# Antibody Fv design against ferrous iron transport protein A

The target is ferrous iron transport protein A from Verrucomicrobiales: MPPALADHRDSGNAMTLNQVKAGCDVQIRVLSGPSCDRLRDLGFCEELRIRKISDGRNLICSICGTRMAISRELADQVFVCPVG

The starting Fv, numbered sequentially along each chain: VH: EVKLHQSGAELVNPGASVKISCKAPGYTLTDVTIEWVKQRPGHGLEWIGEIDPGSGDINYNEKFKDKATFTADTSSNTAYMQLSSLTSDDSAVYYCAKDSILYWGQGTTVTVSS VL: DIELTQSPSSMYASLGERVTITCKASQDIKKHLNWFQQKPGKSPKTLIYHANLLQDGVPSRFSGSGSGQDYSLIISSLEFEDMGIYYCLQDYGDAYTFGGGTKLELK

Backbone model:
Amino acid sequence: MPPALADHRDSGNAMTLNQVKAGCDVQIRVLSGPSCDRLRDLGFCEELRIRKISDGRNLICSICGTRMAISRELADQVFVCPVG
Amino acid sequence: EVKLHQSGAELVNPGASVKISCKAPGYTLTDVTIEWVKQRPGHGLEWIGEIDPGSGDINYNEKFKDKATFTADTSSNTAYMQLSSLTSDDSAVYYCAKDSILYWGQGTTVTVSS
Amino acid sequence: DIELTQSPSSMYASLGERVTITCKASQDIKKHLNWFQQKPGKSPKTLIYHANLLQDGVPSRFSGSGSGQDYSLIISSLEFEDMGIYYCLQDYGDAYTFGGGTKLELK
Repeated sequence: MPPALADHRDSGNAMTLNQVKAGCDVQIRVLSGPSCDRLRDLGFCEELRIRKISDGRNLICSICGTRMAISRELADQVFVCPVG
Repeated sequence: EVKLHQSGAELVNPGASVKISCKAPGYTLTDVTIEWVKQRPGHGLEWIGEIDPGSGDINYNEKFKDKATFTADTSSNTAYMQLSSLTSDDSAVYYCAKDSILYWGQGTTVTVSS
Repeated sequence: DIELTQSPSSMYASLGERVTITCKASQDIKKHLNWFQQKPGKSPKTLIYHANLLQDGVPSRFSGSGSGQDYSLIISSLEFEDMGIYYCLQDYGDAYTFGGGTKLELK
């Protein structure tokens, strides 16, 4: 259901950034894990919309028009919902 | 379905080199990460490494760092793997894949004559 | 390198049977495990990614489960087209590694 994926803070719909397919726009629902402070220093925060660009040993995403590479371990601590 | 298209089969002499191409129609190469995989009967599957053409980062499996060389041509939207100093142990099917091996190419058979 | 041990190496099953294939990692891989199928003479086809997410176009009779070091691929009701070899793959470590494969044959 597109609206449930875009507009709801349903924990049943939240996935980690690693679980989302590349090419999708997502909205950050929560940061959870031991590296949350590091993620916030990199610019990740709740409600921010980002685009997942590619998967590999590093996950590449776009934050406010800037490409950023993060480790798979950090990406496991970013919980998102797909947008659109 | 996502389709990665690889170059055709190669029959080559020992000591030679080959260059296998991989195209991802419908994708901008700078927005994908390309992985390379070797498959031999009786030896299973082996990850050779990956290339991120957008950043230029290349990661080789240590086992293959002196065997394989990855390149990418973003203007032709094509990734390449060159295999050097070929021996019979290099005879295999080679696959390209993308996005942490979620999508597979059709494979390229390399046969090194003995 | 992270070692993946698949079980069984081969099996026979009947149409309609529930089939379970397991993959054990040598360390916690945080659900970074994929399953793929390969039929003779064909390229591999990814079925499951991130332990339990179904790849597009894959029938819903396939599912995955597990966490930590222990993972399973489940076919809820075997169909004739499901014969082939199944592999697990981890993409957590510095080098990606594959399980040894499980050959599934019709009884």

All structures and outcomes here are computer predictions, not measurements.

## Candidate 1

Q: What does VH Asn59→Gln do in CDR-H2?

A: The predicted effect is positive, making this the current lead. Asn59 packs against target Arg57 and hydrogen-bonds to it, while the longer Gln keeps only the packing. Two contacts elsewhere also disappear, so the gain has no obvious explanation.

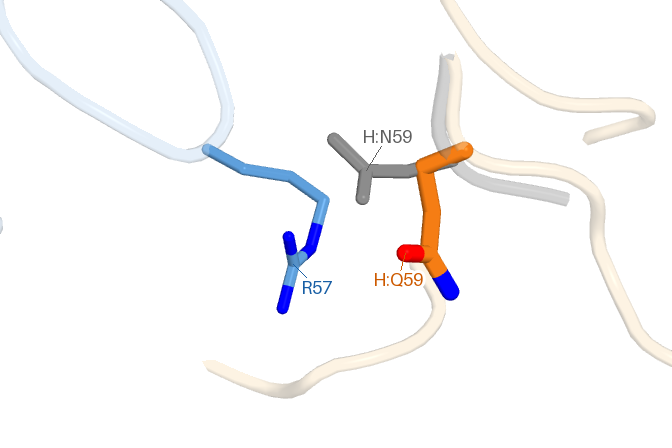
VH Asn59→Gln beside target Arg57, with the old side chain gray, the new one orange and target residues blue. Each close-up shows one of several predicted models, with close polar atoms joined by dashes; the text follows the consensus of the predictions, so the two can differ.

## Candidate 2

Q: How does VH Asp31→Gln fare in CDR-H1?

A: It is predicted to bind much worse, with no reliable pose. Asp31 rests against target Ile53 and forms a salt bridge with target Arg67, a pairing that neutral Gln cannot supply.

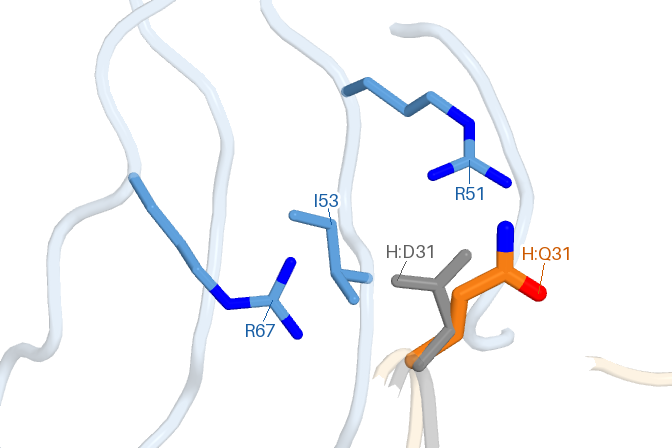
VH Asp31→Gln overlaid on the earlier pose, with target Arg51, Ile53 and Arg67.

## Candidate 3

Q: What follows from VH Asp99→Asn in CDR-H3?

A: Predicted affinity falls sharply, and the placement becomes uncertain. Asp99 hydrogen-bonds to the backbone of target Asp55. Asn is similar in size but uncharged, suggesting that the carboxylate itself matters.

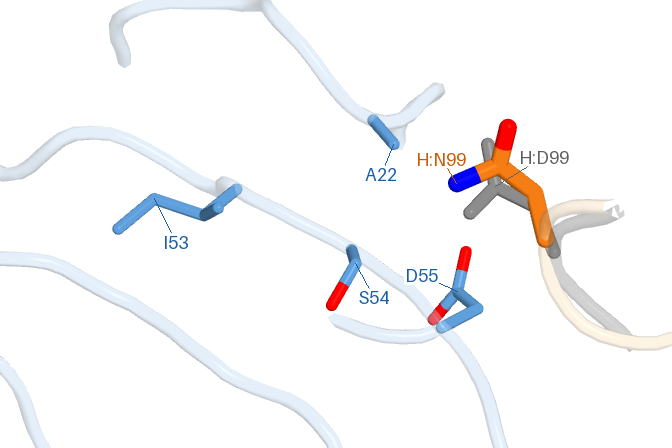
VH Asp99→Asn overlaid on the earlier pose, with target Ile53, Ser54 and Asp55.

## Candidate 4

Q: What about VL Tyr49→Ala, in the framework?

A: The predicted effect is strongly negative, and no dependable complex emerges. The Tyr ring lies against target Lys21, and Ala is probably too small to replace that surface.

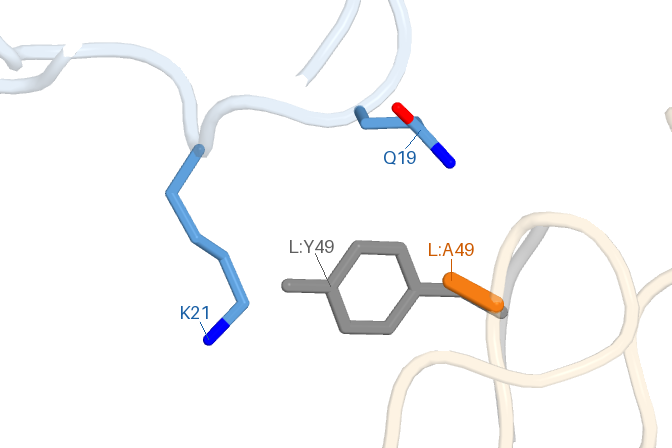
VL Tyr49→Ala overlaid on the earlier pose, with target Gln19 and Lys21.

## Candidate 5

Q: How does VH Ser100→Tyr + VL Tyr49→His perform?

A: The pair is expected to reduce affinity greatly, leaving the pose unresolved. In CDR-H3, Ser100 hydrogen-bonds to target Arg72 and the backbone of target Gly56. Tyr may crowd that spot, and His offers target Lys21 a smaller ring, but either change could be responsible.

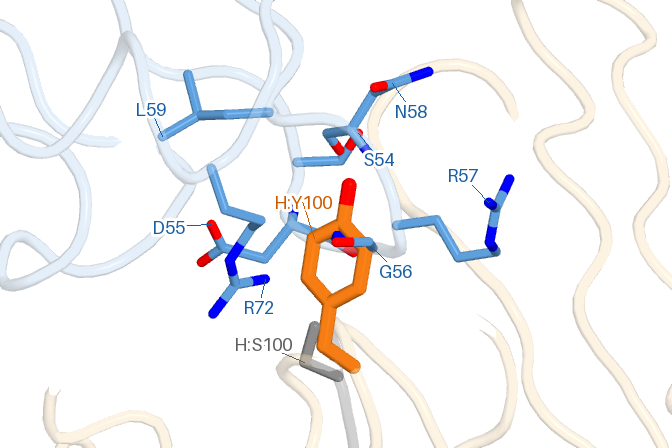
VH Ser100→Tyr overlaid on the earlier pose, with target Ser54 through Leu59 and Arg72.

## Candidate 6

Q: What happens with VL His32→Gln + VL Leu53→Tyr?

A: This candidate is predicted to bind far worse and has no trustworthy pose. His32, in CDR-L1, packs against target Asn18 and Arg72 and hydrogen-bonds to target Asp76. Leu53, in CDR-L2, touches target Gln19. Losing the His ring or adding Tyr's bulk might disturb these contacts.

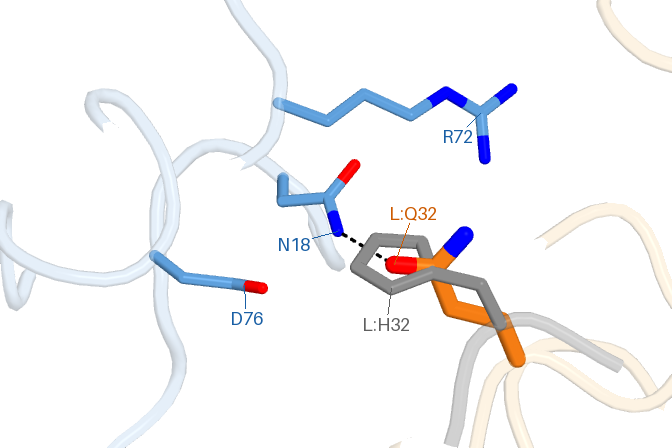
VL His32→Gln with target Asn18, Arg72 and Asp76.

## Candidate 7

Q: What does VL Leu53→Gly do?

A: The predicted effect is heavily negative, with no convincing placement. Gly removes the side chain that meets target Gln19 and may also loosen the loop.

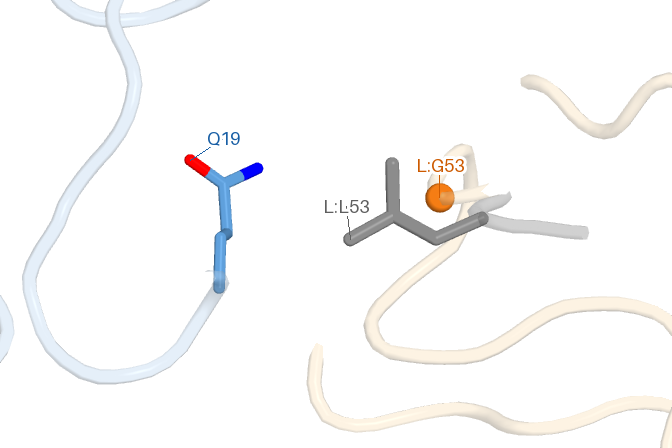
VL Leu53→Gly with target Gln19.

## Candidate 8

Q: How does VL Leu53→Gln fare?

A: It is expected to reduce affinity. Gln still packs against target Gln19, and the two contacts lost in Candidate 1 return, but VH Leu102 leaves target Lys21. A polar side chain seems to fill this space better than none, yet less well than nonpolar Leu.

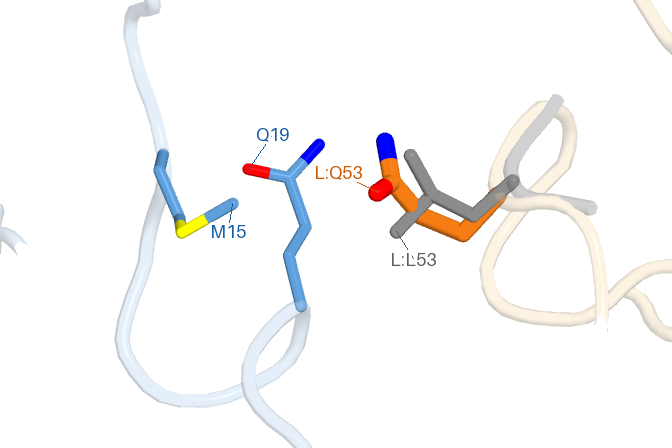
VL Leu53→Gln with target Met15 and Gln19.

## Candidate 9

Q: What comes of VH Val32→Arg in CDR-H1?

A: Binding is predicted to be much worse, and the pose is uncertain. Val32 only grazes target Ser54, so a lost contact explains little. The long, charged Arg may simply not fit.

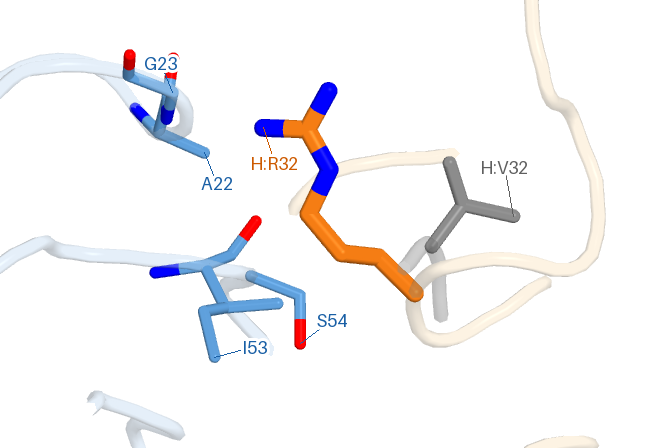
VH Val32→Arg overlaid on the earlier pose, with target Ala22, Gly23, Ile53 and Ser54.

## Candidate 10

Q: What about VH Ser100→Tyr + VL Leu53→Gln?

A: The predicted effect is strongly negative, with no reliable complex. VL Gln53 alone costs less, which points toward VH Tyr100. Its ring may disrupt the hydrogen bonds that Ser makes to target Gly56 and Arg72.

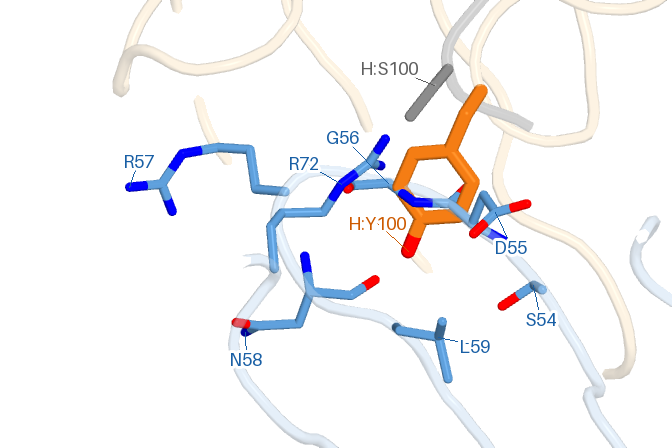
VH Ser100→Tyr overlaid on the earlier pose, with target Ser54 through Leu59 and Arg72.

## Candidate 11

Q: What does VL Tyr96→Phe do in CDR-L3?

A: It is expected to enhance affinity and joins VH Gln59 in the current lead. Tyr96 packs against target Arg57 and hydrogen-bonds to the backbone of target Gly56 and Arg57. Phe gives up those bonds and packs against both residues, so the ring appears more useful than the hydroxyl.

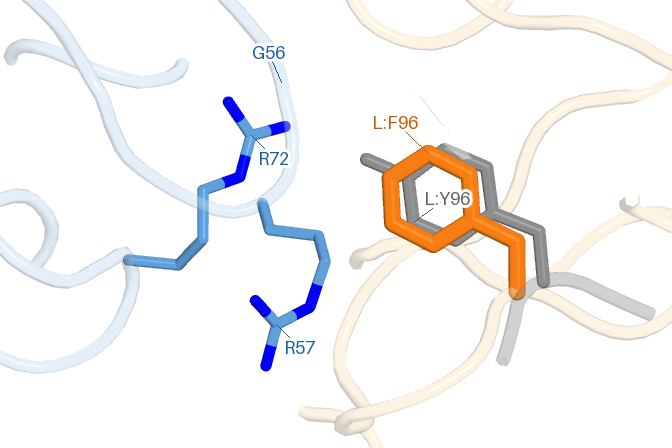
VL Tyr96→Phe with target Gly56, Arg57 and Arg72.

## Candidate 12

Q: How does VH Asp31→Leu + VH Val32→Lys perform?

A: The pair is predicted to bind far worse, without a settled pose. Leu cannot keep the salt bridge to target Arg67, and Lys puts a long, positive side chain near target Ser54. Both echo earlier single changes, so either might suffice.

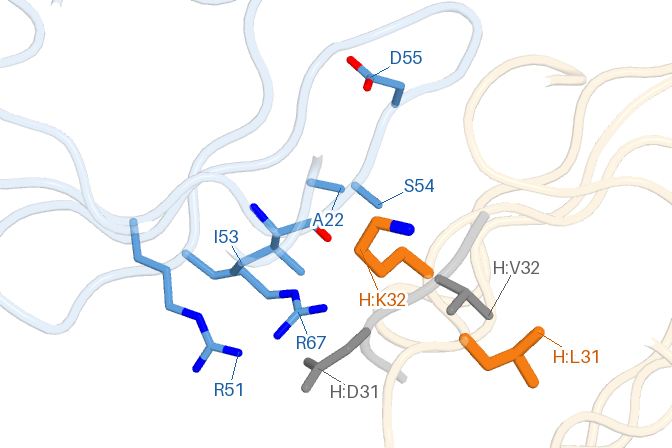
VH Asp31→Leu + VH Val32→Lys overlaid on the earlier pose, with target Ile53, Ser54 and Arg67.

## Candidate 13

Q: What follows from VH Asp31→Trp + VH Glu50→Trp?

A: Expected affinity drops steeply, and no credible placement is found. Asp31 pairs with target Arg67, while Glu50, in CDR-H2, packs against target Gly56 and Arg57 and hydrogen-bonds to the latter's backbone. Bulky, neutral rings probably suit these basic surroundings poorly, though the two effects cannot be separated.

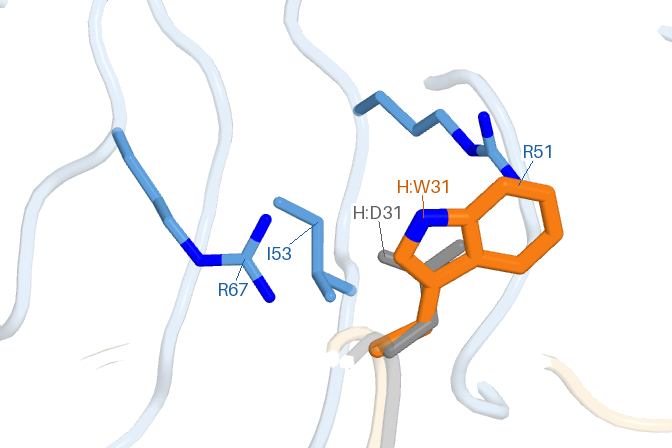
VH Asp31→Trp overlaid on the earlier pose, with target Arg51, Ile53 and Arg67.

## Candidate 14

Q: What happens with VL Tyr49→Trp + VL Gly93→Ile?

A: The predicted effect is positive, and both changes enter the current lead. Where Tyr49 meets only target Lys21, the broader Trp covers target Gln19, Val20 and Lys21. Position 93, in CDR-L3, has no lasting target contact before or after.

Nearby, VL Asp91 and Tyr92 gain contacts with target Arg72. Some polar links to target Gly56 and Arg57 vanish, including the salt bridge from VL Asp94. Wider packing is a plausible cause of the gain, but Ile may contribute by reshaping its loop.

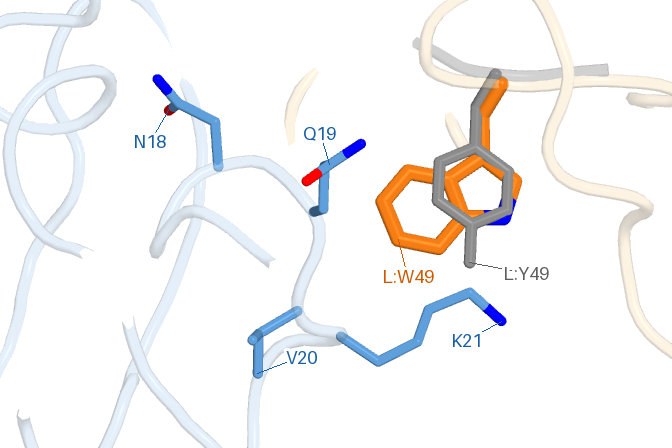
VL Tyr49→Trp with target Asn18, Gln19, Val20 and Lys21.

## Candidate 15

Q: How does VH Ile101→Val + VL Gln55→Glu fare?

A: The predicted effect is neutral, so the current lead stays. In CDR-L2, Glu55 turns a hydrogen bond with target Lys21 into a salt bridge. Neither Ile nor Val at VH 101 steadily touches the target. CDR-H3 regains a bond to target Gly56 but loses contacts with target Asp55 and Lys21, perhaps offsetting the new bridge.

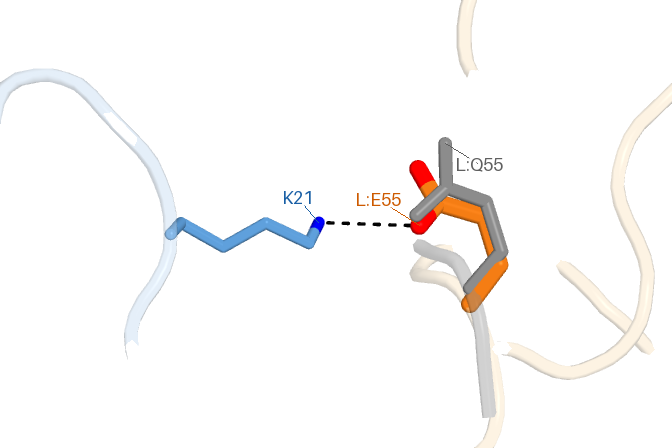
VL Gln55→Glu with target Lys21.

## What this target wants

The best design is Candidate 14, carrying VH Asn59→Gln + VL Tyr49→Trp + VL Gly93→Ile + VL Tyr96→Phe. It is predicted to bind far better than the starting Fv, with a confidently modelled interface.

Its sequence: VH: EVKLHQSGAELVNPGASVKISCKAPGYTLTDVTIEWVKQRPGHGLEWIGEIDPGSGDIQYNEKFKDKATFTADTSSNTAYMQLSSLTSDDSAVYYCAKDSILYWGQGTTVTVSS VL: DIELTQSPSSMYASLGERVTITCKASQDIKKHLNWFQQKPGKSPKTLIWHANLLQDGVPSRFSGSGSGQDYSLIISSLEFEDMGIYYCLQDYIDAFTFGGGTKLELK

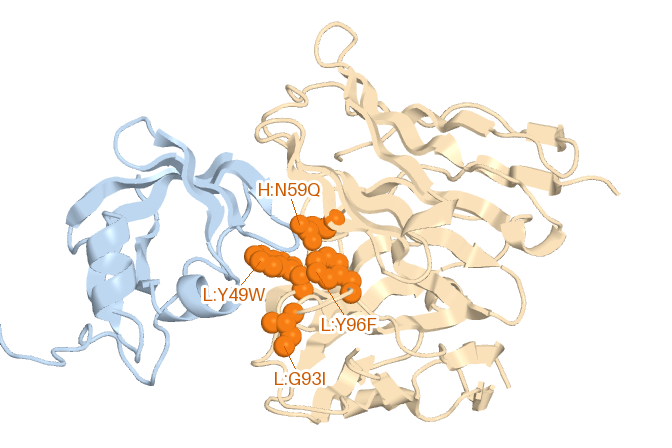
The whole final complex, with the target pale blue, the binder pale orange and the changed side chains as orange spheres.

The predictions favor acidic side chains at VH 31, facing target Arg67, and VH 99, facing the backbone of target Asp55. They favor a large aromatic at VL 49 over target Gln19 to Lys21, and nonpolar Leu at VL 53 against target Gln19. Around target Gly56 and Arg57, they prefer Phe at VL 96 and Gln at VH 59.

VH Glu50, VH Ser100 and VL His32 also carry the modelled interface and seem worth keeping, although they are changed only in pairs. VL Asp56 and Asp91, both untested, form salt bridges with target Lys21 and Arg72 respectively.

The predictions argue against neutralizing VH Asp31 or Asp99, stripping the side chains from VL 49 or 53, placing a long basic residue at VH 32 and, probably, adding bulk at VH 100.